Nanobody replacements against a bacterial peptidase A2 protein

The target is a peptidase A2 domain-containing protein from Bacteria candidate phyla: MQYAKFPFTSIGKTYLGTISRPYALIEIGSKHISYWIPAEAIVDTGADYTLFPRNYADLLNVNLNIECKPDTTLGVGGSETIYLCKNLVKIKIGQWQKIVPVGFLERNDVPLLLGRLGCLEVFRLLFNNQITYFDGEK

The starting nanobody, numbered sequentially rather than by an antibody scheme, is: EVQLVESGGGLVQAGGSLRLFCAASGFTVSDYFMAWLRQAPGKRREWVALIKTDGGTFYADSVKDRFTISRDNAKNTVSLQMNSLKPEDTAIYFCARQDLGVFDLWGQGTQVTVSS

Modelled complex:
Amino acid sequence: MQYAKFPFTSIGKTYLGTISRPYALIEIGSKHISYWIPAEAIVDTGADYTLFPRNYADLLNVNLNIECKPDTTLGVGGSETIYLCKNLVKIKIGQWQKIVPVGFLERNDVPLLLGRLGCLEVFRLLFNNQITYFDGEK
Amino acid sequence: EVQLVESGGGLVQAGGSLRLFCAASGFTVSDYFMAWLRQAPGKRREWVALIKTDGGTFYADSVKDRFTISRDNAKNTVSLQMNSLKPEDTAIYFCARQDLGVFDLWGQGTQVTVSS
Repeated sequence: MQYAKFPFTSIGKTYLGTISRPYALIEIGSKHISYWIPAEAIVDTGADYTLFPRNYADLLNVNLNIECKPDTTLGVGGSETIYLCKNLVKIKIGQWQKIVPVGFLERNDVPLLLGRLGCLEVFRLLFNNQITYFDGEK
Repeated sequence: EVQLVESGGGLVQAGGSLRLFCAASGFTVSDYFMAWLRQAPGKRREWVALIKTDGGTFYADSVKDRFTISRDNAKNTVSLQMNSLKPEDTAIYFCARQDLGVFDLWGQGTQVTVSS
């Protein structure tokens, strides 16, 4: 079953050629809201966690101090606090919809990332001809 | 200077219509996802509508079929046409830019009040 496909997004030209990145248009919700927020997210198989900028906690009505567990992360703008949240945040990717473990960063100037845990690794994920395919088993 | 300025808010009777405008300066609106959000008194900010760079539009369920987001590339503006207004639509409405999932630029907001 194909859940979704997204063309890469052109970022610009470099001396080595045009750079395009695998963005997915996703919808984000939580157990605390009745609506979905559309957003572009980088499909990042190198990331362990799906990561959100800080202000998404407010938009999703998530109380980071009560409902999440703080931890320290490296490699995203240096060392900083991350709030790890399970069983609250919902993600739609096309027809696929699940509760996904996520991290909220302290900063708002970082990209939204789709990571492996409970998310990318559950798909037959394919990058082909600058299209990202989100497939499941038939 | 990168800036968003909302206008067109006001007082309107239930069932009425209002059109909000968002003027952008310092960047081109068609290069970003542009959105309207709102905040009612004592409540958290809610997403209302979004227009993608390719012109595709998305709406919160509570406003779908009543509100229309649009973009005027020549004037570098984003608009929100609000029809069949209800008292629960009363809020401060914010225009925002979404860059790669990040709402990184906000206007000051414009008040919409819907009386019964």

Every structure and binding effect described here is predicted by computation, not measured.

Could F33W, M34I, K52L and L100F together weaken the nanobody's interaction with the target? Yes, they are predicted to weaken it greatly. In the starting binder, F33 rests against target L25 and E40, K52 against target L25, and L100 against target Y23, while M34 has no steady contact. The variant has no reliable bound position, and no single replacement can be blamed. The starting design remains the parent sequence, the best so far, from which the next variant is made.

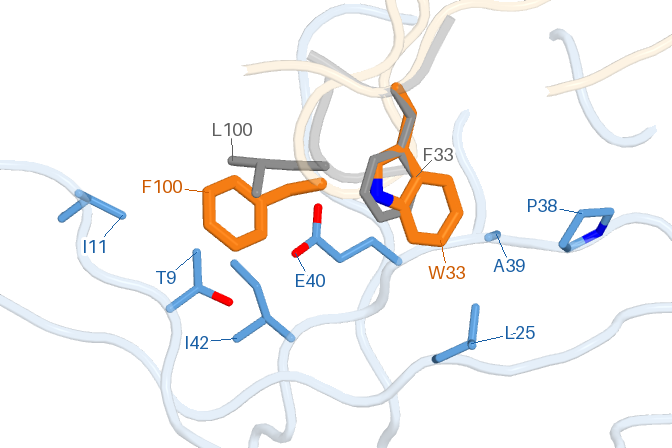
L100F and F33W near target T9, L25 and E40, with old side chains gray, new ones orange and target residues blue. Only one of the repeated predictions is pictured each time, with dashes for its possible hydrogen bonds; the text counts only contacts that most of the models share.

Does G101W raise binding? It doesn't; predicted binding falls sharply. The backbone of G101, in the binder's CDR3 loop, hydrogen-bonds to target Y56, and with tryptophan there the complex cannot be modelled with confidence. The loop may need glycine's small size or backbone freedom.

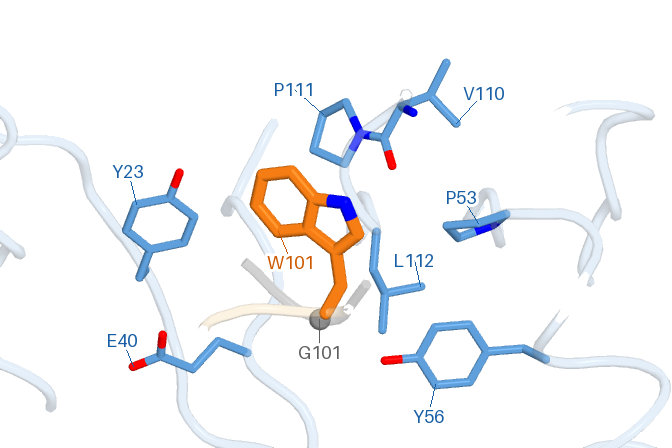
G101W beside target Y23, Y56 and P111.

Would a variant with F33M, F58W, Q98F and G101F outcompete the parent sequence? No, it is expected to lose badly. Binder F58 normally lies against target P38, and binder Q98 hydrogen-bonds to that proline's backbone. A phenylalanine side chain cannot make this bond, and G101 is lost again. Any of the four replacements could contribute to the lack of a convincing complex.

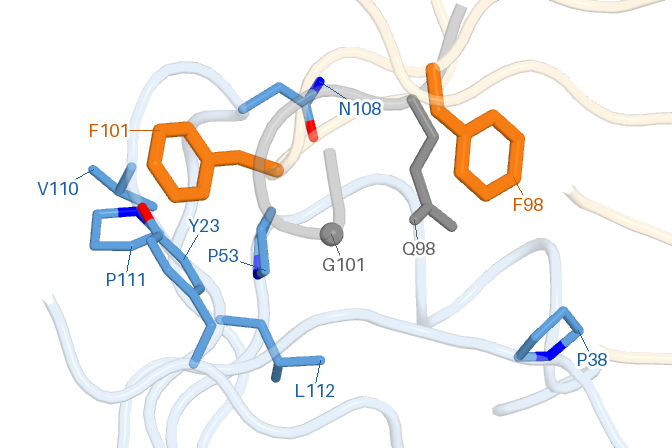
G101F and Q98F near target Y23, P38 and P111.

Is the D99N variant a weaker or stronger partner for the target? Stronger, according to the prediction. This CDR3 position has no steady target contact before or after, so its own contacts do not explain the gain. Removing a negative charge might ease the approach to a surface bearing target E40 and D109. D99N joins the parent sequence.

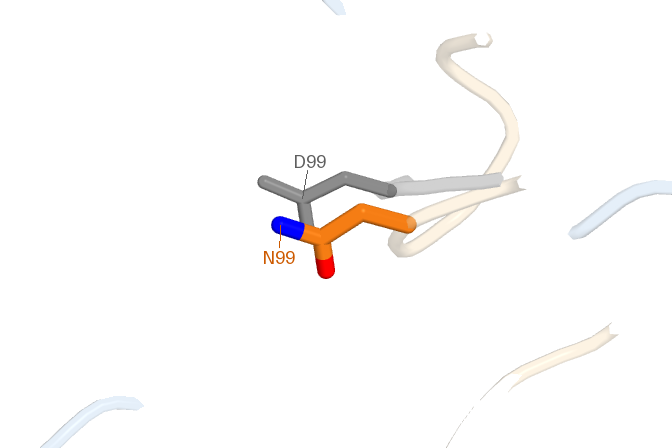
D99N, with no target residue close enough to be drawn.

How do F33G, F58Y, L100I and F103S together look for binding? Very poor, with a large predicted loss and no dependable pose. The variant strips away two binder rings: F33 in CDR1, which covers target L25 and E40, and F103 in CDR3, which covers target Y56 and L59. Lost packing is a plausible cause, though the four effects cannot be separated.

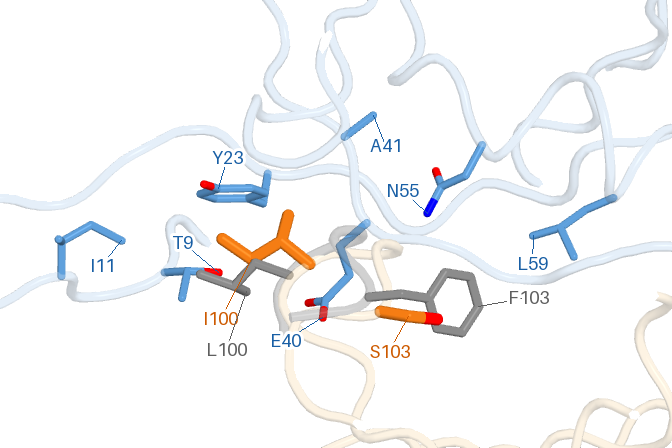
L100I and F103S, laid onto the earlier design's pose, near target Y23, N55 and L59.

Could L100I alone weaken the interaction? Yes, the prediction is that it does. Isoleucine keeps the contact with target Y23, reaches target I42 and P111, and adds a backbone hydrogen bond with target L112. The loop also gains bonds to the backbone of target E40. However, binder Q98 loses a hydrogen bond to target Y56, and binder F58 leaves target E27. Branching close to the backbone may shift the loop unfavorably, and extra contacts need not mean a better design.

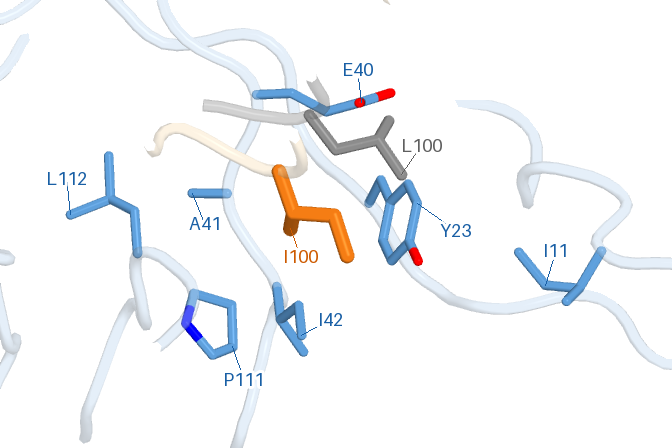
L100I among target Y23, I42, P111 and L112.

Do K52W, Q98M, L100V and V102F together raise binding? They don't; computed binding drops steeply, and the binder's placement becomes uncertain. Binder K52 and V102 only graze the target in the parent sequence, but that does not guarantee room for large rings. Methionine is also a poor substitute for Q98 in its hydrogen bonds to target P38 and Y56. Either change in chemistry might matter.

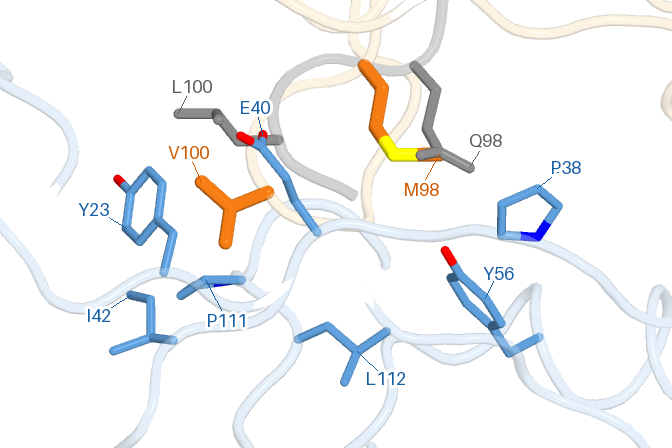
L100V and Q98M near target Y23, P38 and Y56.

Is a variant with F33W, M34I, K52L and F103Y a weaker or stronger partner? Weaker, the modelling suggests. Binder W33 spreads onto target P38 and A39, just as binder Q98 loses its hold on them, so the larger ring may displace the glutamine. Binder Y103 retains the packing against target Y56 and L59, while I34 and L52 make no lasting contact.

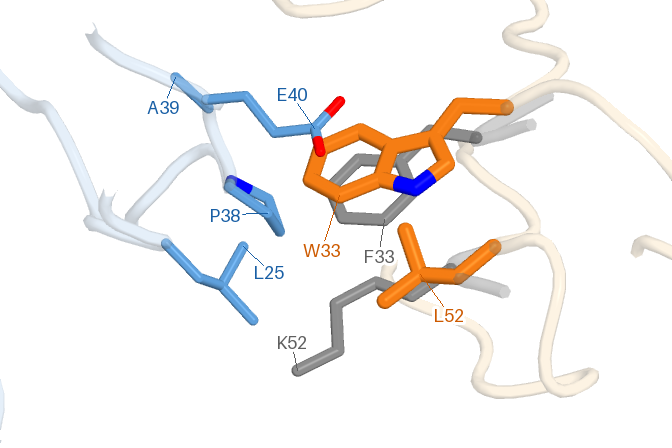
F33W and K52L beside target L25, P38, A39 and E40.

How does G101Q look for binding? Poor; predicted binding deteriorates severely. No trustworthy pose remains to show the backbone bond to target Y56. Since flexible, polar glutamine fails as tryptophan did, the trouble probably lies in giving up glycine.

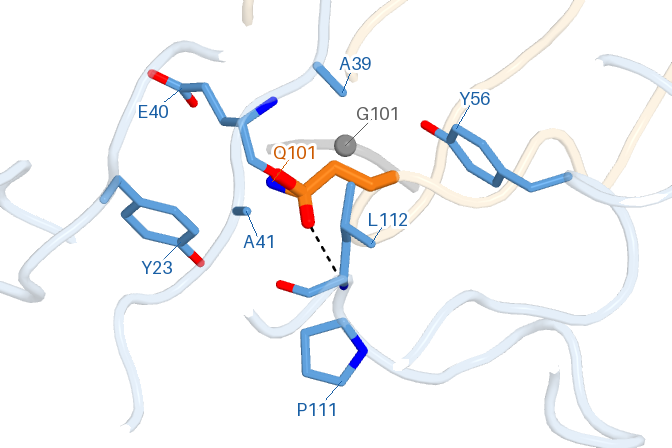
G101Q near target Y23, E40 and Y56.

Could F33L weaken the interaction? Yes, it is expected to weaken it a great deal. Leucine only brushes target L25 and E40, where the ring sat firmly, and binder F103 loses contact with target Y56. New hydrogen bonds from CDR3 to the target backbone apparently do not compensate. Being hydrophobic seems insufficient at this position.

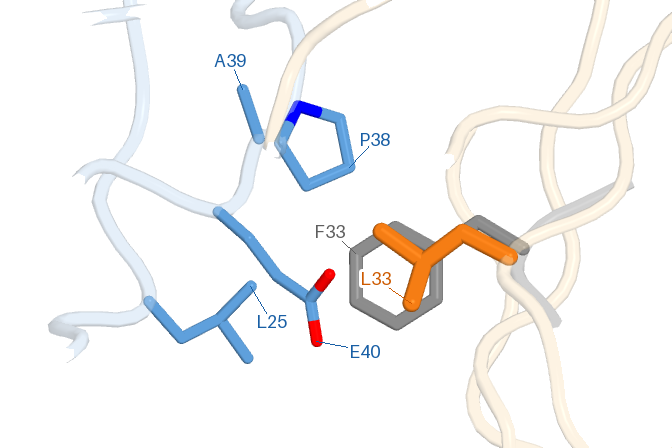
F33L facing target L25, P38 and E40.

Does F33K raise binding? It doesn't; it lowers predicted binding. Lysine forms a salt bridge with target E40, but gives up the ring's packing on target L25, and binder Q98 slips off target A39. The charge pair may not repay the lost packing.

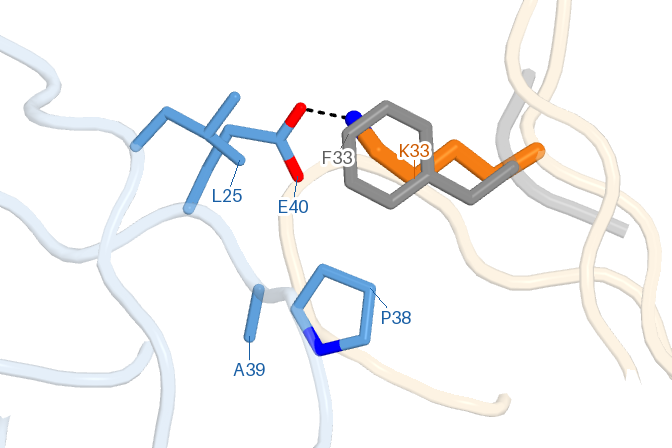
F33K beside target L25 and E40.

Would a variant with L50I, Y59F, V102I and F103L outcompete the parent sequence? No, it is predicted to lose by a wide margin. In CDR2, I50 still meets target P38 and F59 still skims target Y35. Binder I102 settles more closely against target D109, V110 and P111, but L103 loses target Y56 and scarcely reaches L59. The missing ring at 103 is a likely culprit, although it is not isolated here.

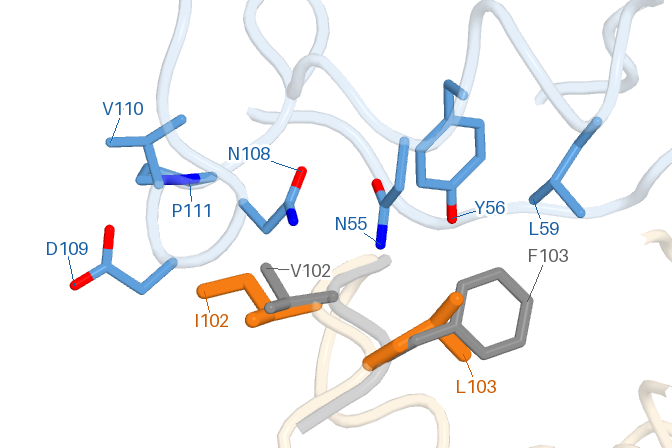
V102I and F103L near target Y56, L59, V110 and P111.

Is a variant with F33W, K52N, F58L and F103L a weaker or stronger partner? Much weaker, by prediction, with no well-defined complex. Leucines replace the binder rings that lie on target E27 and P38 and on target Y56 and L59. This fits a preference for aromatic side chains at 58 and 103, but the other two replacements may share the blame.

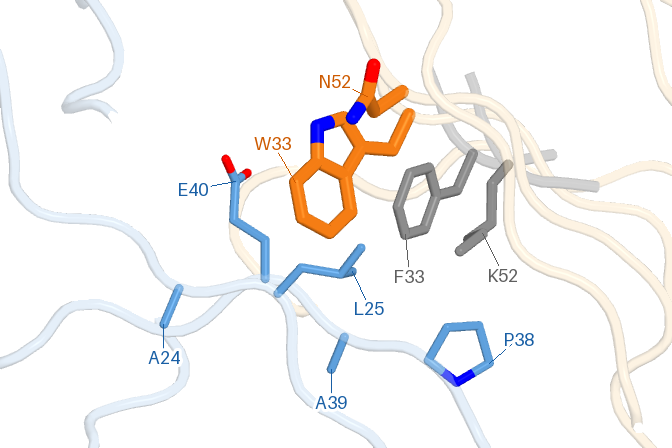
F33W and K52N near target L25, P38 and E40.

How does F103R look for binding? Very poor; modelled binding falls far, and no credible pose emerges. Target Y56 and L59 offer a largely nonpolar surface, which presumably suits the original ring better than a charged side chain.

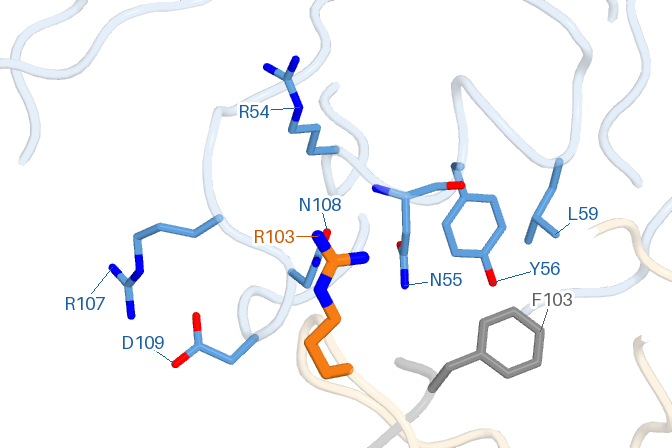
F103R, laid onto the earlier design's pose, near target N55, Y56 and L59.

Could F33G, K52R, Y59F and F103Y together weaken the interaction? Unlikely; they are predicted to strengthen it. Binder G33 gives up the ring's contacts, but R52 in CDR2 now lies along target L25 and P38 and forms a salt bridge with target E40. Binder Y103 keeps target Y56 and L59, F59 stays marginal, and L100 gains target T9 and E40.

Removing the ring at 33 may make room for arginine to supply both packing and charge pairing, where K33 supplied only the latter. No replacement earns the credit alone, and both F33G and F103Y also appear in losing combinations. All four enter the parent sequence.

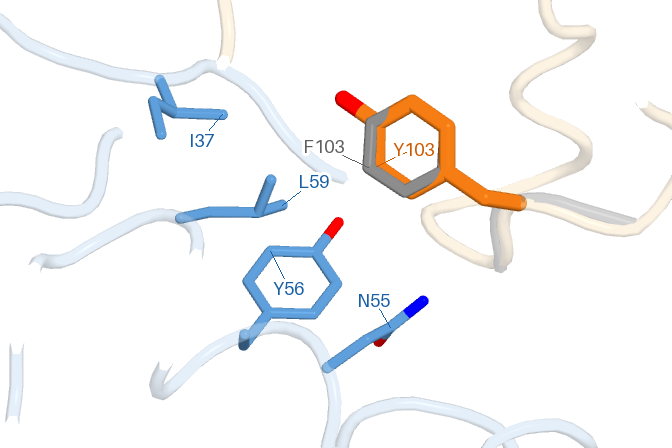
F103Y beside target I37, N55, Y56 and L59.

Do L50N, R52S, F58M and Y103W together raise binding? They don't; expected binding is far lower, and the binder cannot be placed reliably. All three CDR2 side chains that press on target P38 change at once, and serine cannot form the salt bridge with target E40. These losses could account for the result, so tryptophan at 103 cannot be judged separately.

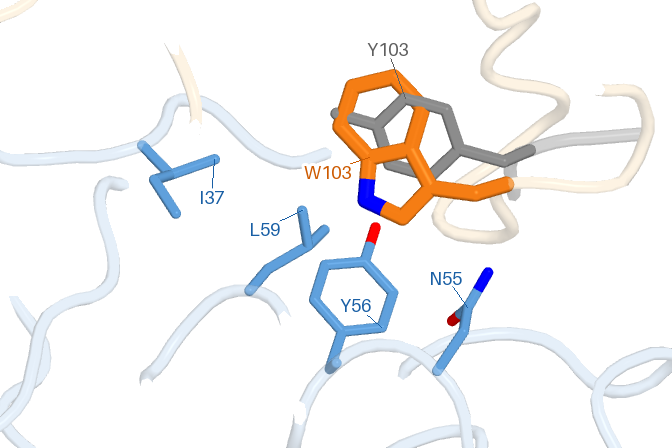
Y103W beside target I37, N55, Y56 and L59.

The best design overall carries F33G, K52R, Y59F, D99N and F103Y. It is predicted to bind far better than the start, with a confidently modelled interface.

Its sequence is: EVQLVESGGGLVQAGGSLRLFCAASGFTVSDYGMAWLRQAPGKRREWVALIRTDGGTFFADSVKDRFTISRDNAKNTVSLQMNSLKPEDTAIYFCARQNLGVYDLWGQGTQVTVSS

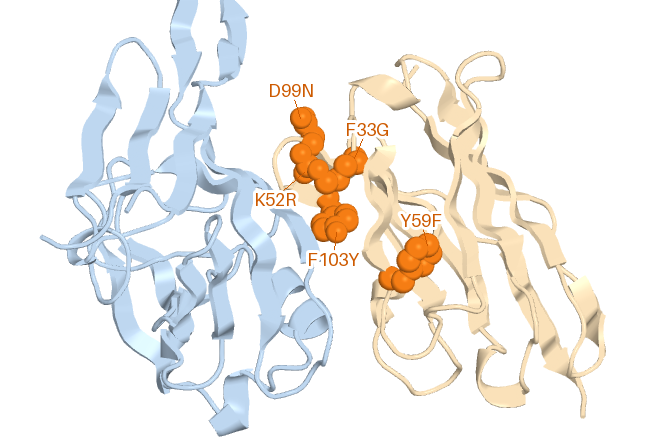
The whole final complex, with the target pale blue, the binder pale orange and side chains that differ from the start as orange spheres.

The predictions favor a binder that covers this target's nonpolar patches and pairs with the charges beside them. Binder L50 and F58 provide hydrophobic cover for target P38, while arginine at 52, accompanied by glycine at 33, spans target L25 and E40. In the framework, W47 lies on target Y35, I37 and L59, and R44 pairs with target D58, though neither position is tested by replacement.

In CDR3, the predictions favor glutamine at 98 for hydrogen bonds to target P38 and Y56, neutral asparagine over aspartate at 99, and leucine at 100 against target Y23. They also favor glycine at 101, whose backbone bonds to target E40 and Y56, and phenylalanine or tyrosine at 103 against target Y56 and L59. They argue against isoleucine at 100, large side chains at 101, nonaromatic residues at 103, and removing the ring at 33 without another way to cover target L25.